What a MarR-type protein asks of a nanobody: substitutions followed one variant at a time

The target is an HTH marR-type domain-containing protein from Chloroflexota, and the binder is a nanobody. Residues are numbered sequentially along each chain shown, not by an antibody scheme.

Target sequence: MLMGNISRLHATRADQSLEAIGLFRGQAILLMLLSHQDGLTHSEIAEKLEISPAAATKVIKRMEALHYLQRRPDPADERISRVFLEEESWTVIRQIKNAFQQIDQILLTDLSPDEKDMLIKLLNKVYANLLEQPAGPPEIQPDL

Starting nanobody, the first baseline: EVQLVESGGGLVQAGGSLRLSCVASGITLDGLDLAWYRQPPGNERDWVATIFYYFTFYADSVKGRFTVSRDNAKNTLYLQMNSLEPEDTATYYCWDQDNKIWGQGTLVTVSS

Predicted structure:
């Protein structure tokens, strides 16, 4: 319950902060992805964003209309379209990073350095416990 | 002084696993845009994986086999490499995109 509510509130704050700079979360993720690997195809973007190819194309076209990215044909096969960042995107990429940094500052409000370290340690332990469960039919855990 | 120090490289047979670590000093990794790159012998440095908050991205060549993670309490970035192939042979570097800092690299050699 608590972890689920925290996750939802975090996502809501992220969406609000991105909306304030004119972006949806999928658009922000696309820009962050391209900042590390430019020249991706529509299919590669769809896969990495875990959305349909039609949805990826819609996001790409919208971002192109905003002048954040451009599409170019693949040099070896002009039927393939590859997506590249425009120069203007680096300013908004900084704004995206600042927005997430501000959300983290809210999350950690009134925590001492020792409390921040302990929280991170405990959360990493919880995360590791979930990862160590083998693949297979999910087992229903007792509620607390 | 800010330093990123990679470790965990070595010689491993194809199909094996390694976990690379990148320990930061002089800088806190929490909230940074962090990545792993690799440089195969005689080739350019290629992007491998990125972690930024809850977002992870992978190069197609490593998707499903490699996992990037961060332990903020230890100020350490990890790369878990499973099902290693000879094509994964490279020097692996951690990269702080926000501060433009490279690590020194750790060599991974995958033999057939």
């Amino acid at each position: 319950m608590l972890m689920g509510n925290i996750s939802r509130l975090h996502a809501t704050r992220a969406d609000q902060s991105l909306e304030a700079i004119g972006l949806f979360r999928g658009q922000a993720i696309l820009l962050m992805l391209l900042s590390h690997q430019d020249g991706l195809t529509h299919s590669e973007i769809a896969e990495k964003l875990e959305i349909s190819p039609a949805a990826a194309t819609k996001v790409i076209k919208r971002m192109e209309a905003l002048h954040y990215l451009q599409r170019r044909p693949d040099p070896a096969d002009e039927r393939i379209s590859r997506v590249f960042l425009e120069e203007e995107s680096w300013t908004v990429i900084r704004q995206i990073k600042n927005a997430f940094q501000q959300i983290d500052q809210i999350l950690l409000t009134d925590l001492s350095p020792d409390e921040k370290d302990m929280l991170i340690k405990l959360l990493n332990k919880v995360y590791a416990n979930l990862l160590e469960q083998p693949a297979g039919p999910p087992e229903i855990q007792p509620d607390l | 002084e800010v330093q990123l120090v990679e470790s965990g490289g070595g010689l491993v047979q194809a199909g094996g696993s390694l976990r690379l670590s990148c320990v930061a000093s002089g800088i806190t990794l929490d909230g940074l845009d962090l990545a792993w790159y690799r440089q195969p012998p005689g080739n350019e440095r290629d992007w491998v994986a990125t972690i930024f908050y809850y977002f992870t991205f992978y190069a197609d060549s490593v998707k499903g086999r490699f996992t990037v993670s961060r332990d903020n309490a230890k100020n350490t970035l990890y790369l878990q490499m499973n099902s290693l192939e000879p094509e994964d042979t490279a020097t692996y570097y951690c990269w702080d995109q926000d501060n433009k800092i490279w690590g020194q690299g750790t060599l991974v050699t995958v033999s057939s």

Everything said here about structure or binding comes out of a prediction model; none of it has been measured in a laboratory.

The first variant carries p.Thr50Gly + p.Tyr53Phe + p.Tyr54Arg, all in CDR2. In the baseline, Thr50 hydrogen-bonds to and packs against the target's His36. Tyr53 packs against the target's Phe100 and Asp104, and its side chain hydrogen-bonds to the backbone of Phe100 and Gln101. Tyr54 lies against the target's His10. The variant is predicted to destabilize the complex by a large margin, so the baseline stays. The model doesn't settle on a reliable pose, so there are no new contacts to read. Phenylalanine lacks tyrosine's hydroxyl and glycine has no side chain, so lost hydrogen bonds may contribute, but the three changes can't be separated.

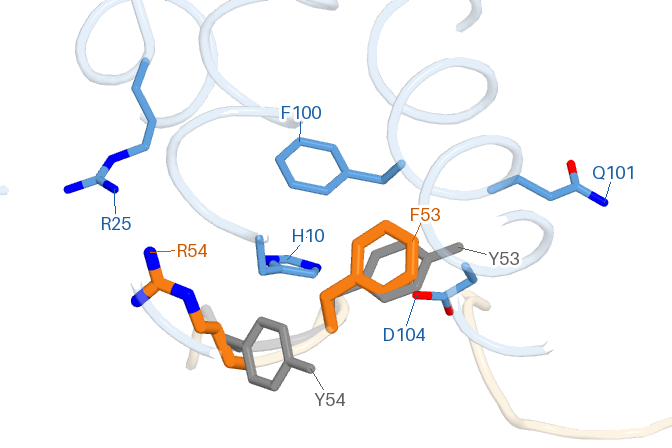
Close-up of p.Tyr54Arg and p.Tyr53Phe laid onto the earlier design's pose, with old side chains gray, new ones orange and the target's His10, Arg25, Phe100, Gln101 and Asp104 blue. Throughout, dashed lines are the polar contacts of just the one model drawn; the text counts only contacts that most of the models share.

Next comes p.Tyr58Ile, late in CDR2. Tyr58 meets the target through its own backbone, which hydrogen-bonds to Lys48. Predicted binding is about the same, and the baseline is kept. Ile58 has only marginal contact with Lys48, and the whole pose shifts. Tyr53 loses its hydrogen bonds to the backbone of Phe100 and Gln101, while the binder's Gln97 gains a hydrogen bond to the target's Ser35 and packs against Trp90. These gains and losses may roughly cancel out.

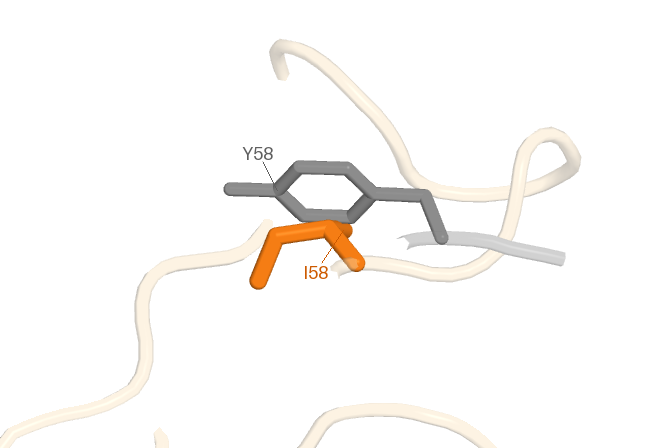
Close-up of p.Tyr58Ile, with no target residue near enough to be drawn.

The following variant combines p.Tyr54Asn + p.Phe57Thr + p.Ala59Gln, again in CDR2. Tyr54 packs against the target's His10. Phe57 sits on a greasy patch formed by the target's Ile29, Met32 and Leu33. Ala59 has only slight contact with Gln37 and Lys48. This one is inferior by the score, and the baseline stands. No dependable pose emerges. Threonine is smaller and more polar than phenylalanine, so a poorer fit to the greasy patch is a plausible cause, though the other two substitutions may share the blame.

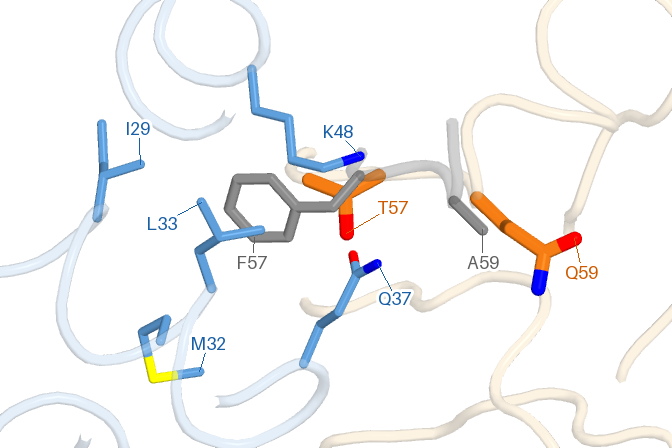
Close-up of p.Phe57Thr and p.Ala59Gln, with the target's Ile29, Met32, Leu33, Gln37 and Lys48.

Another CDR2 set is p.Phe52Leu + p.Phe57Leu + p.Tyr58Trp. Phe52 packs against the target's Met32, Lys97 and Phe100, Phe57 covers Ile29, Met32 and Leu33, and Tyr58 makes its backbone hydrogen bond to Lys48. The variant is expected to be a much weaker binder than the baseline, which is retained. The model again fails to place it with confidence. Leucine is hydrophobic but smaller than phenylalanine and has no ring, so greasiness alone may not be enough at these two positions. The set doesn't show which change matters most.

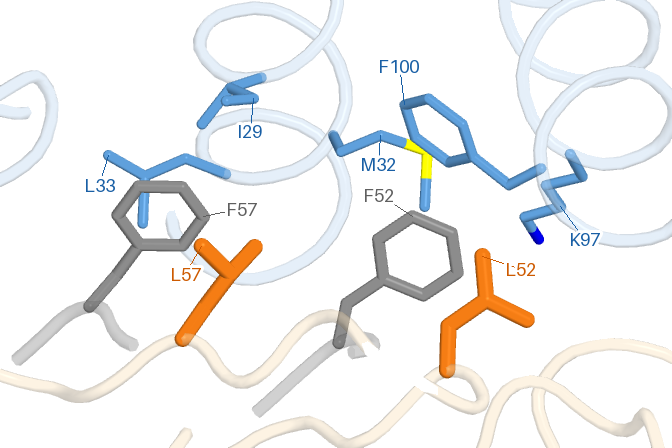
Close-up of p.Phe52Leu and p.Phe57Leu, with the target's Ile29, Met32, Leu33, Lys97 and Phe100.

Now p.Phe52Arg + p.Phe57Tyr + p.Ala59Val. The same two phenylalanines are altered, along with Ala59 and its slight contact with the target's Gln37 and Lys48. Predicted binding is far weaker, and the baseline doesn't change. There is no trustworthy pose to inspect. Arg52 would bring a positive charge to a site lined by the target's Lys97, Met32 and Phe100, where like charges repel and greasy neighbors offer it little. That is a likely contributor, not a proven one.

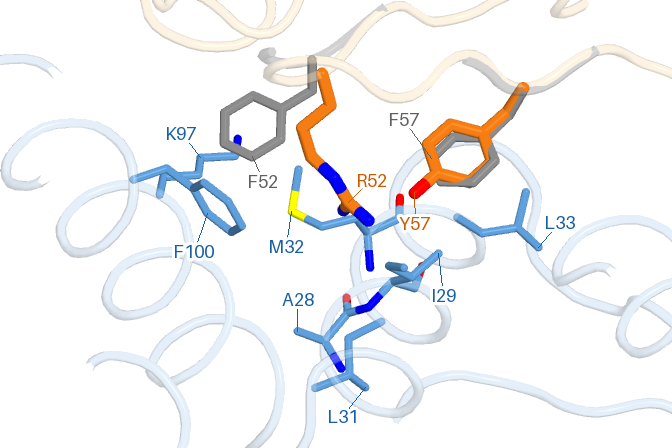
Close-up of p.Phe52Arg and p.Phe57Tyr laid onto the earlier design's pose, with the target's Ala28, Ile29, Leu31, Met32, Leu33, Lys97 and Phe100.

The variant p.Phe52Ser changes one residue only. Phe52 is the CDR2 ring resting on the target's Met32, Lys97 and Phe100. By the score the variant is far inferior to the baseline, which remains in place. The predicted pose is no longer reliable. With nothing else altered, the loss belongs to this position: serine is small and polar, and it probably can't replace the hydrophobic surface of the ring.

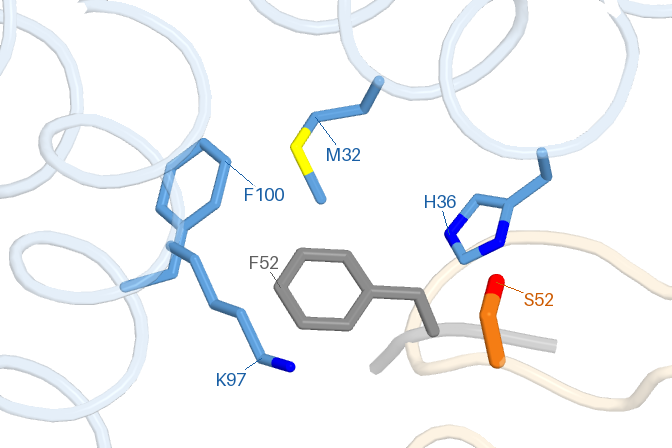
Close-up of p.Phe52Ser, with the target's Met32, His36, Lys97 and Phe100.

Next is p.Phe52Met + p.Phe57Pro + p.Asp98Glu. The first two sit in CDR2 on the greasy patch already described. Asp98 is in CDR3 and forms a salt bridge with the target's Lys97. The combination is predicted to impair binding severely, so the baseline carries on. Once more the model commits to no pose. Glutamate keeps the negative charge, while both aromatic rings disappear, so the loss of the rings looks the likelier problem. Still, glutamate's extra length can't be ruled out.

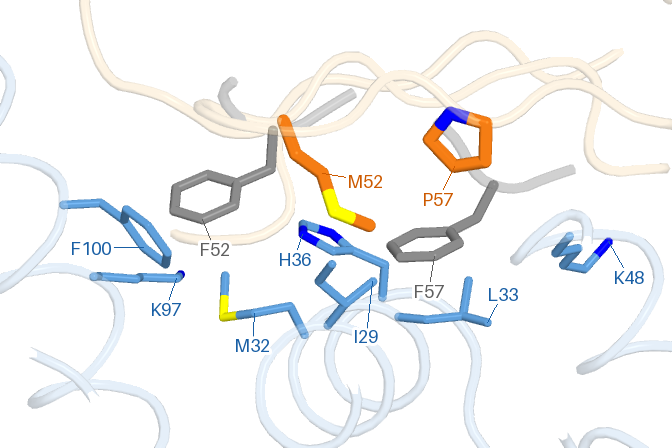
Close-up of p.Phe52Met and p.Phe57Pro, with the target's Ile29, Met32, Leu33, His36, Lys48, Lys97 and Phe100.

Then p.Thr28Asp + p.Phe55Tyr + p.Gln97Ala, one substitution in each CDR. Thr28 has no steady contact with the target. Phe55 packs against the target's Ile29 and Phe100, and Gln97 hydrogen-bonds to and packs against His36. The variant is predicted to stabilize the complex, and it becomes the new baseline. Tyr55 keeps both of its predecessor's contacts, Asp28 still touches nothing steadily, and Ala97 only grazes His36 and Lys97. Elsewhere, the binder's Asp33 now packs against the target's Met32. These contacts don't clearly explain the gain, and no single substitution can claim it.

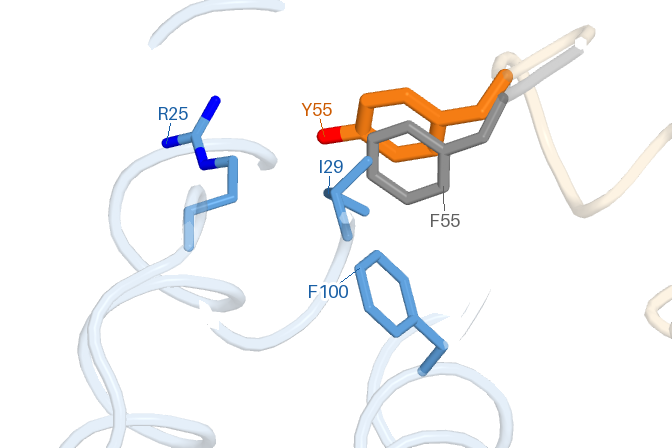
Close-up of p.Phe55Tyr, with the target's Arg25, Ile29 and Phe100.

On that new baseline comes p.Asp30Ser + p.Phe52Asn + p.Asp98Glu. Asp30, in CDR1, sits near the target's Asp104, a pairing of like charges. Phe52 holds its place on Met32, Lys97 and Phe100, and Asp98 both packs against and forms a salt bridge with Lys97. The result is expected to be a far weaker binder, and the baseline stays. The pose can't be trusted. Asparagine is polar and has no ring, which suits the hydrophobic site under position 52 poorly. Any benefit from removing the charge at position 30 would be hidden in this mixture.

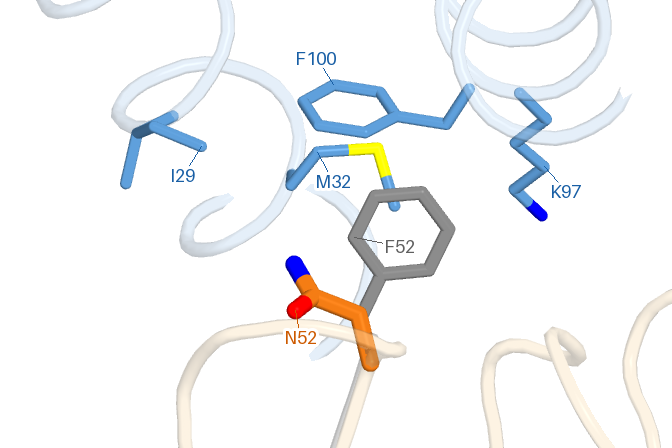
Close-up of p.Phe52Asn laid onto the earlier design's pose, with the target's Ile29, Met32, Lys97 and Phe100.

The next set is p.Phe52Leu + p.Tyr54Phe + p.Ala59Gln, all in CDR2. Phe52 has the contacts just listed, Tyr54 now hydrogen-bonds to the target's His10 as well as packing against it, and Ala59 only grazes Lys48. Predicted binding is much weaker than the baseline's, so nothing is carried forward. The model offers no firm placement. Leucine's smaller, ringless side chain at position 52 is a reasonable suspect, but the three effects remain tangled.

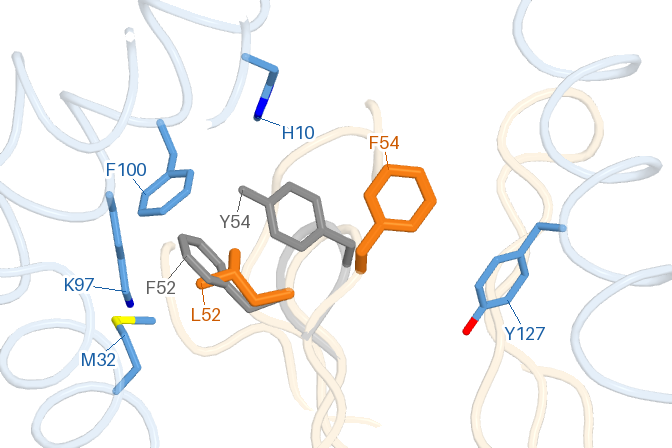
Close-up of p.Tyr54Phe and p.Phe52Leu laid onto the earlier design's pose, with the target's His10, Met32, Lys97, Phe100 and Tyr127.

After it comes p.Thr50Ile + p.Phe57Tyr + p.Asp98Trp. Thr50 hydrogen-bonds to and packs against the target's His36, Phe57 packs against Ile29, Leu33 and Leu49, and Asp98 pairs with Lys97. This variant is predicted to destabilize the complex strongly, and the baseline holds. No convincing pose is found. Tryptophan carries no negative charge, so the salt bridge to Lys97 can't survive at that position, which may account for part of the loss.

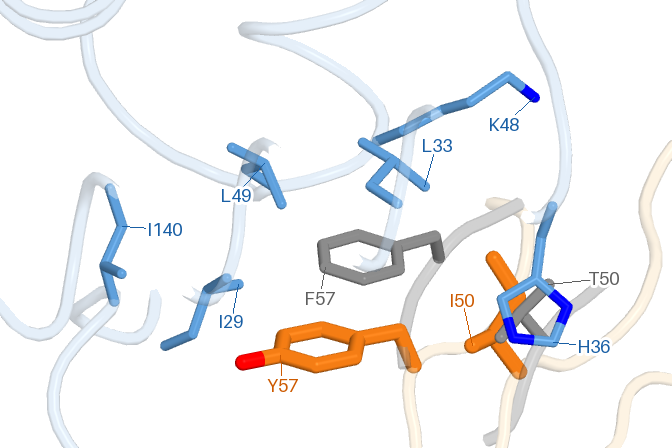
Close-up of p.Phe57Tyr and p.Thr50Ile, with the target's Ile29, Leu33, His36, Lys48, Leu49 and Ile140.

The variant p.Tyr54Ser is another single substitution. Tyr54 hydrogen-bonds to and packs against the target's His10. The variant is superior by the score and becomes the baseline. Ser54 has no steady contact with the target, so the design improves while giving up a visible interaction. The contacts don't explain why; they suggest only that the tyrosine isn't needed here.

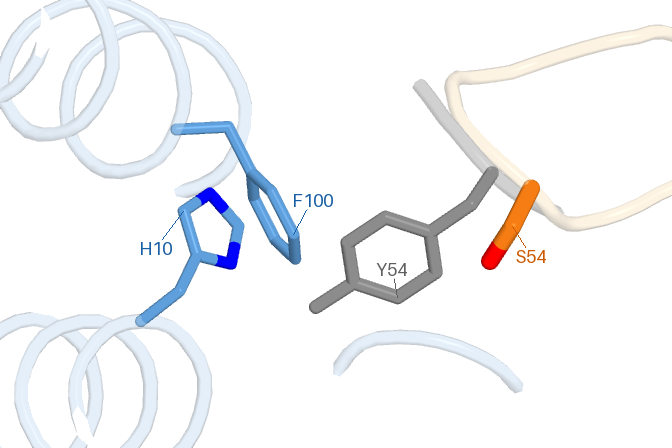
Close-up of p.Tyr54Ser, with the target's His10 and Phe100.

Next, p.Thr50Tyr, also alone. Thr50 is the small CDR2 residue that hydrogen-bonds to and packs against the target's His36. The variant is predicted to impair binding, and the baseline is unchanged. Tyr50 packs against Met32 and His36, but the hydrogen bond is gone and the pose shifts. The binder's Phe52 gains Ile96 and its Phe57 gains Lys48, while Asp33 loses Met32. Tyrosine's bulk probably forces the shift, and the added contacts don't make up for it.

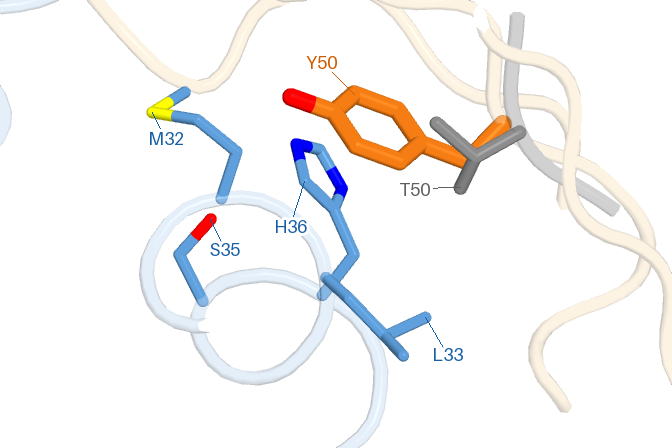
Close-up of p.Thr50Tyr, with the target's Met32, Leu33, Ser35 and His36.

Then p.Asp30Leu + p.Gly31Pro + p.Leu34Met, all in CDR1. Asp30 sits near the target's Asp104 with the same charge, while Gly31 and Leu34 have no steady contact with the target. The variant is expected to be a stronger binder and is the new baseline. None of the three new residues touches the target steadily. Around them, the binder's Leu32 now packs against Phe100 and Gln101, and Phe52 adds Ile29, while Asp33 loses its packing on Met32 and Asp98 its packing on Lys97. Relief of the repulsion at Asp104 fits the gain, but the three substitutions share the credit.

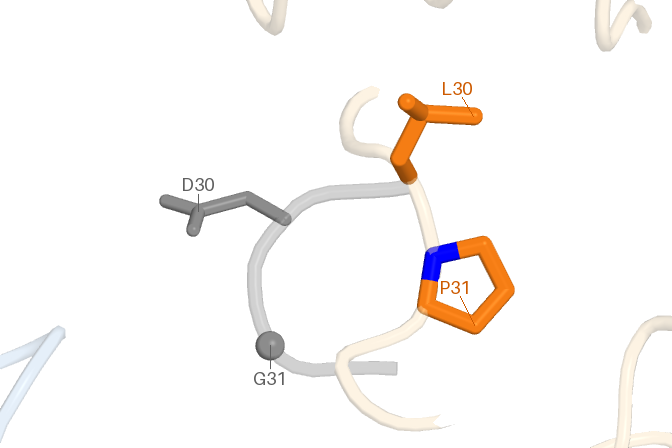
Close-up of p.Asp30Leu and p.Gly31Pro, with the old binder laid onto the new pose and no target residue near enough to be drawn.

The next variant is p.Leu29Ser + p.Thr56Tyr + p.Lys100Arg, spread over CDR1, CDR2 and CDR3. None of the three original residues has a steady contact with the target. The set is predicted to improve binding, and it replaces the baseline. Ser29 and Arg100 still make no steady contact, while Tyr56 forms a hydrogen bond from its backbone to the target's Gln141. That extra bond may help, but it doesn't show that the tyrosine side chain is responsible, and the set can't be divided.

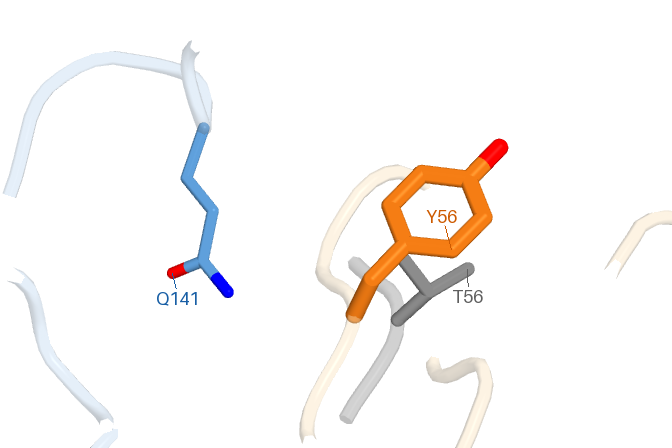
Close-up of p.Thr56Tyr, with the target's Gln141.

This last variant is the best design overall, and it is predicted to bind far more strongly than the starting nanobody.

Final sequence: EVQLVESGGGLVQAGGSLRLSCVASGIDSLPLDMAWYRQPPGNERDWVATIFYSYYFYADSVKGRFTVSRDNAKNTLYLQMNSLEPEDTATYYCWDADNRIWGQGTLVTVSS

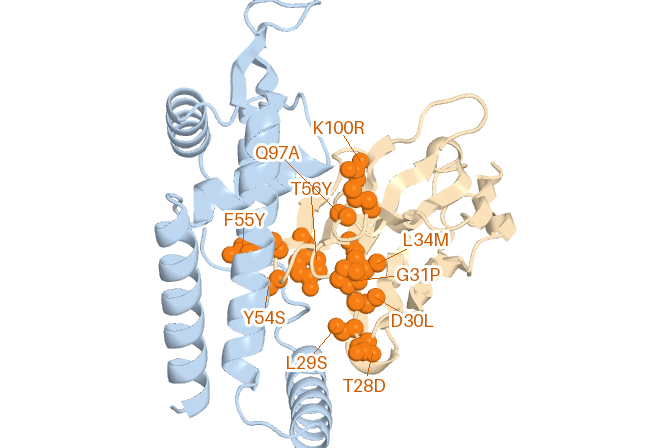
The whole final complex, with the target pale blue, the binder pale orange and the side chains that differ from the start shown as orange spheres.

What does this target want from a binder? Above all, the predictions favor an aromatic, hydrophobic residue at position 52, which in the final model packs against the target's Ile29, Met32, Ile96 and Phe100. Serine alone is very costly there, and every set that puts leucine, methionine, asparagine or arginine there also does badly. Phenylalanine at 57 looks similarly valuable on Ile29, Leu33 and Leu49, but it was only ever changed alongside other residues, so that case is weaker.

At position 50, keep a small side chain that can hydrogen-bond to the target's His36. Tyrosine alone is worse, and glycine and isoleucine appear only in failing sets. Near Lys97, keep negative charge: Asp33 and Asp98 both form salt bridges to it in the final model. Asp33 was never varied, and changes at 98 always came with others. Avoid negative charge near the target's Asp104, though the evidence for leucine at 30 comes from a set of three.

Position 54 doesn't need its tyrosine, since serine alone is better, and position 58 tolerates isoleucine. Tyrosine at 55 is compatible with a strong predicted interface, where it packs against Ile29, Phe100 and Leu144 and its side chain hydrogen-bonds to the backbone of Asp143. Its separate contribution is unknown, as are the effects of the changes at 59. Overall, the predictions favor protecting the aromatic core and the charge pairing with Lys97 first, then exploring the edges, ideally one substitution at a time.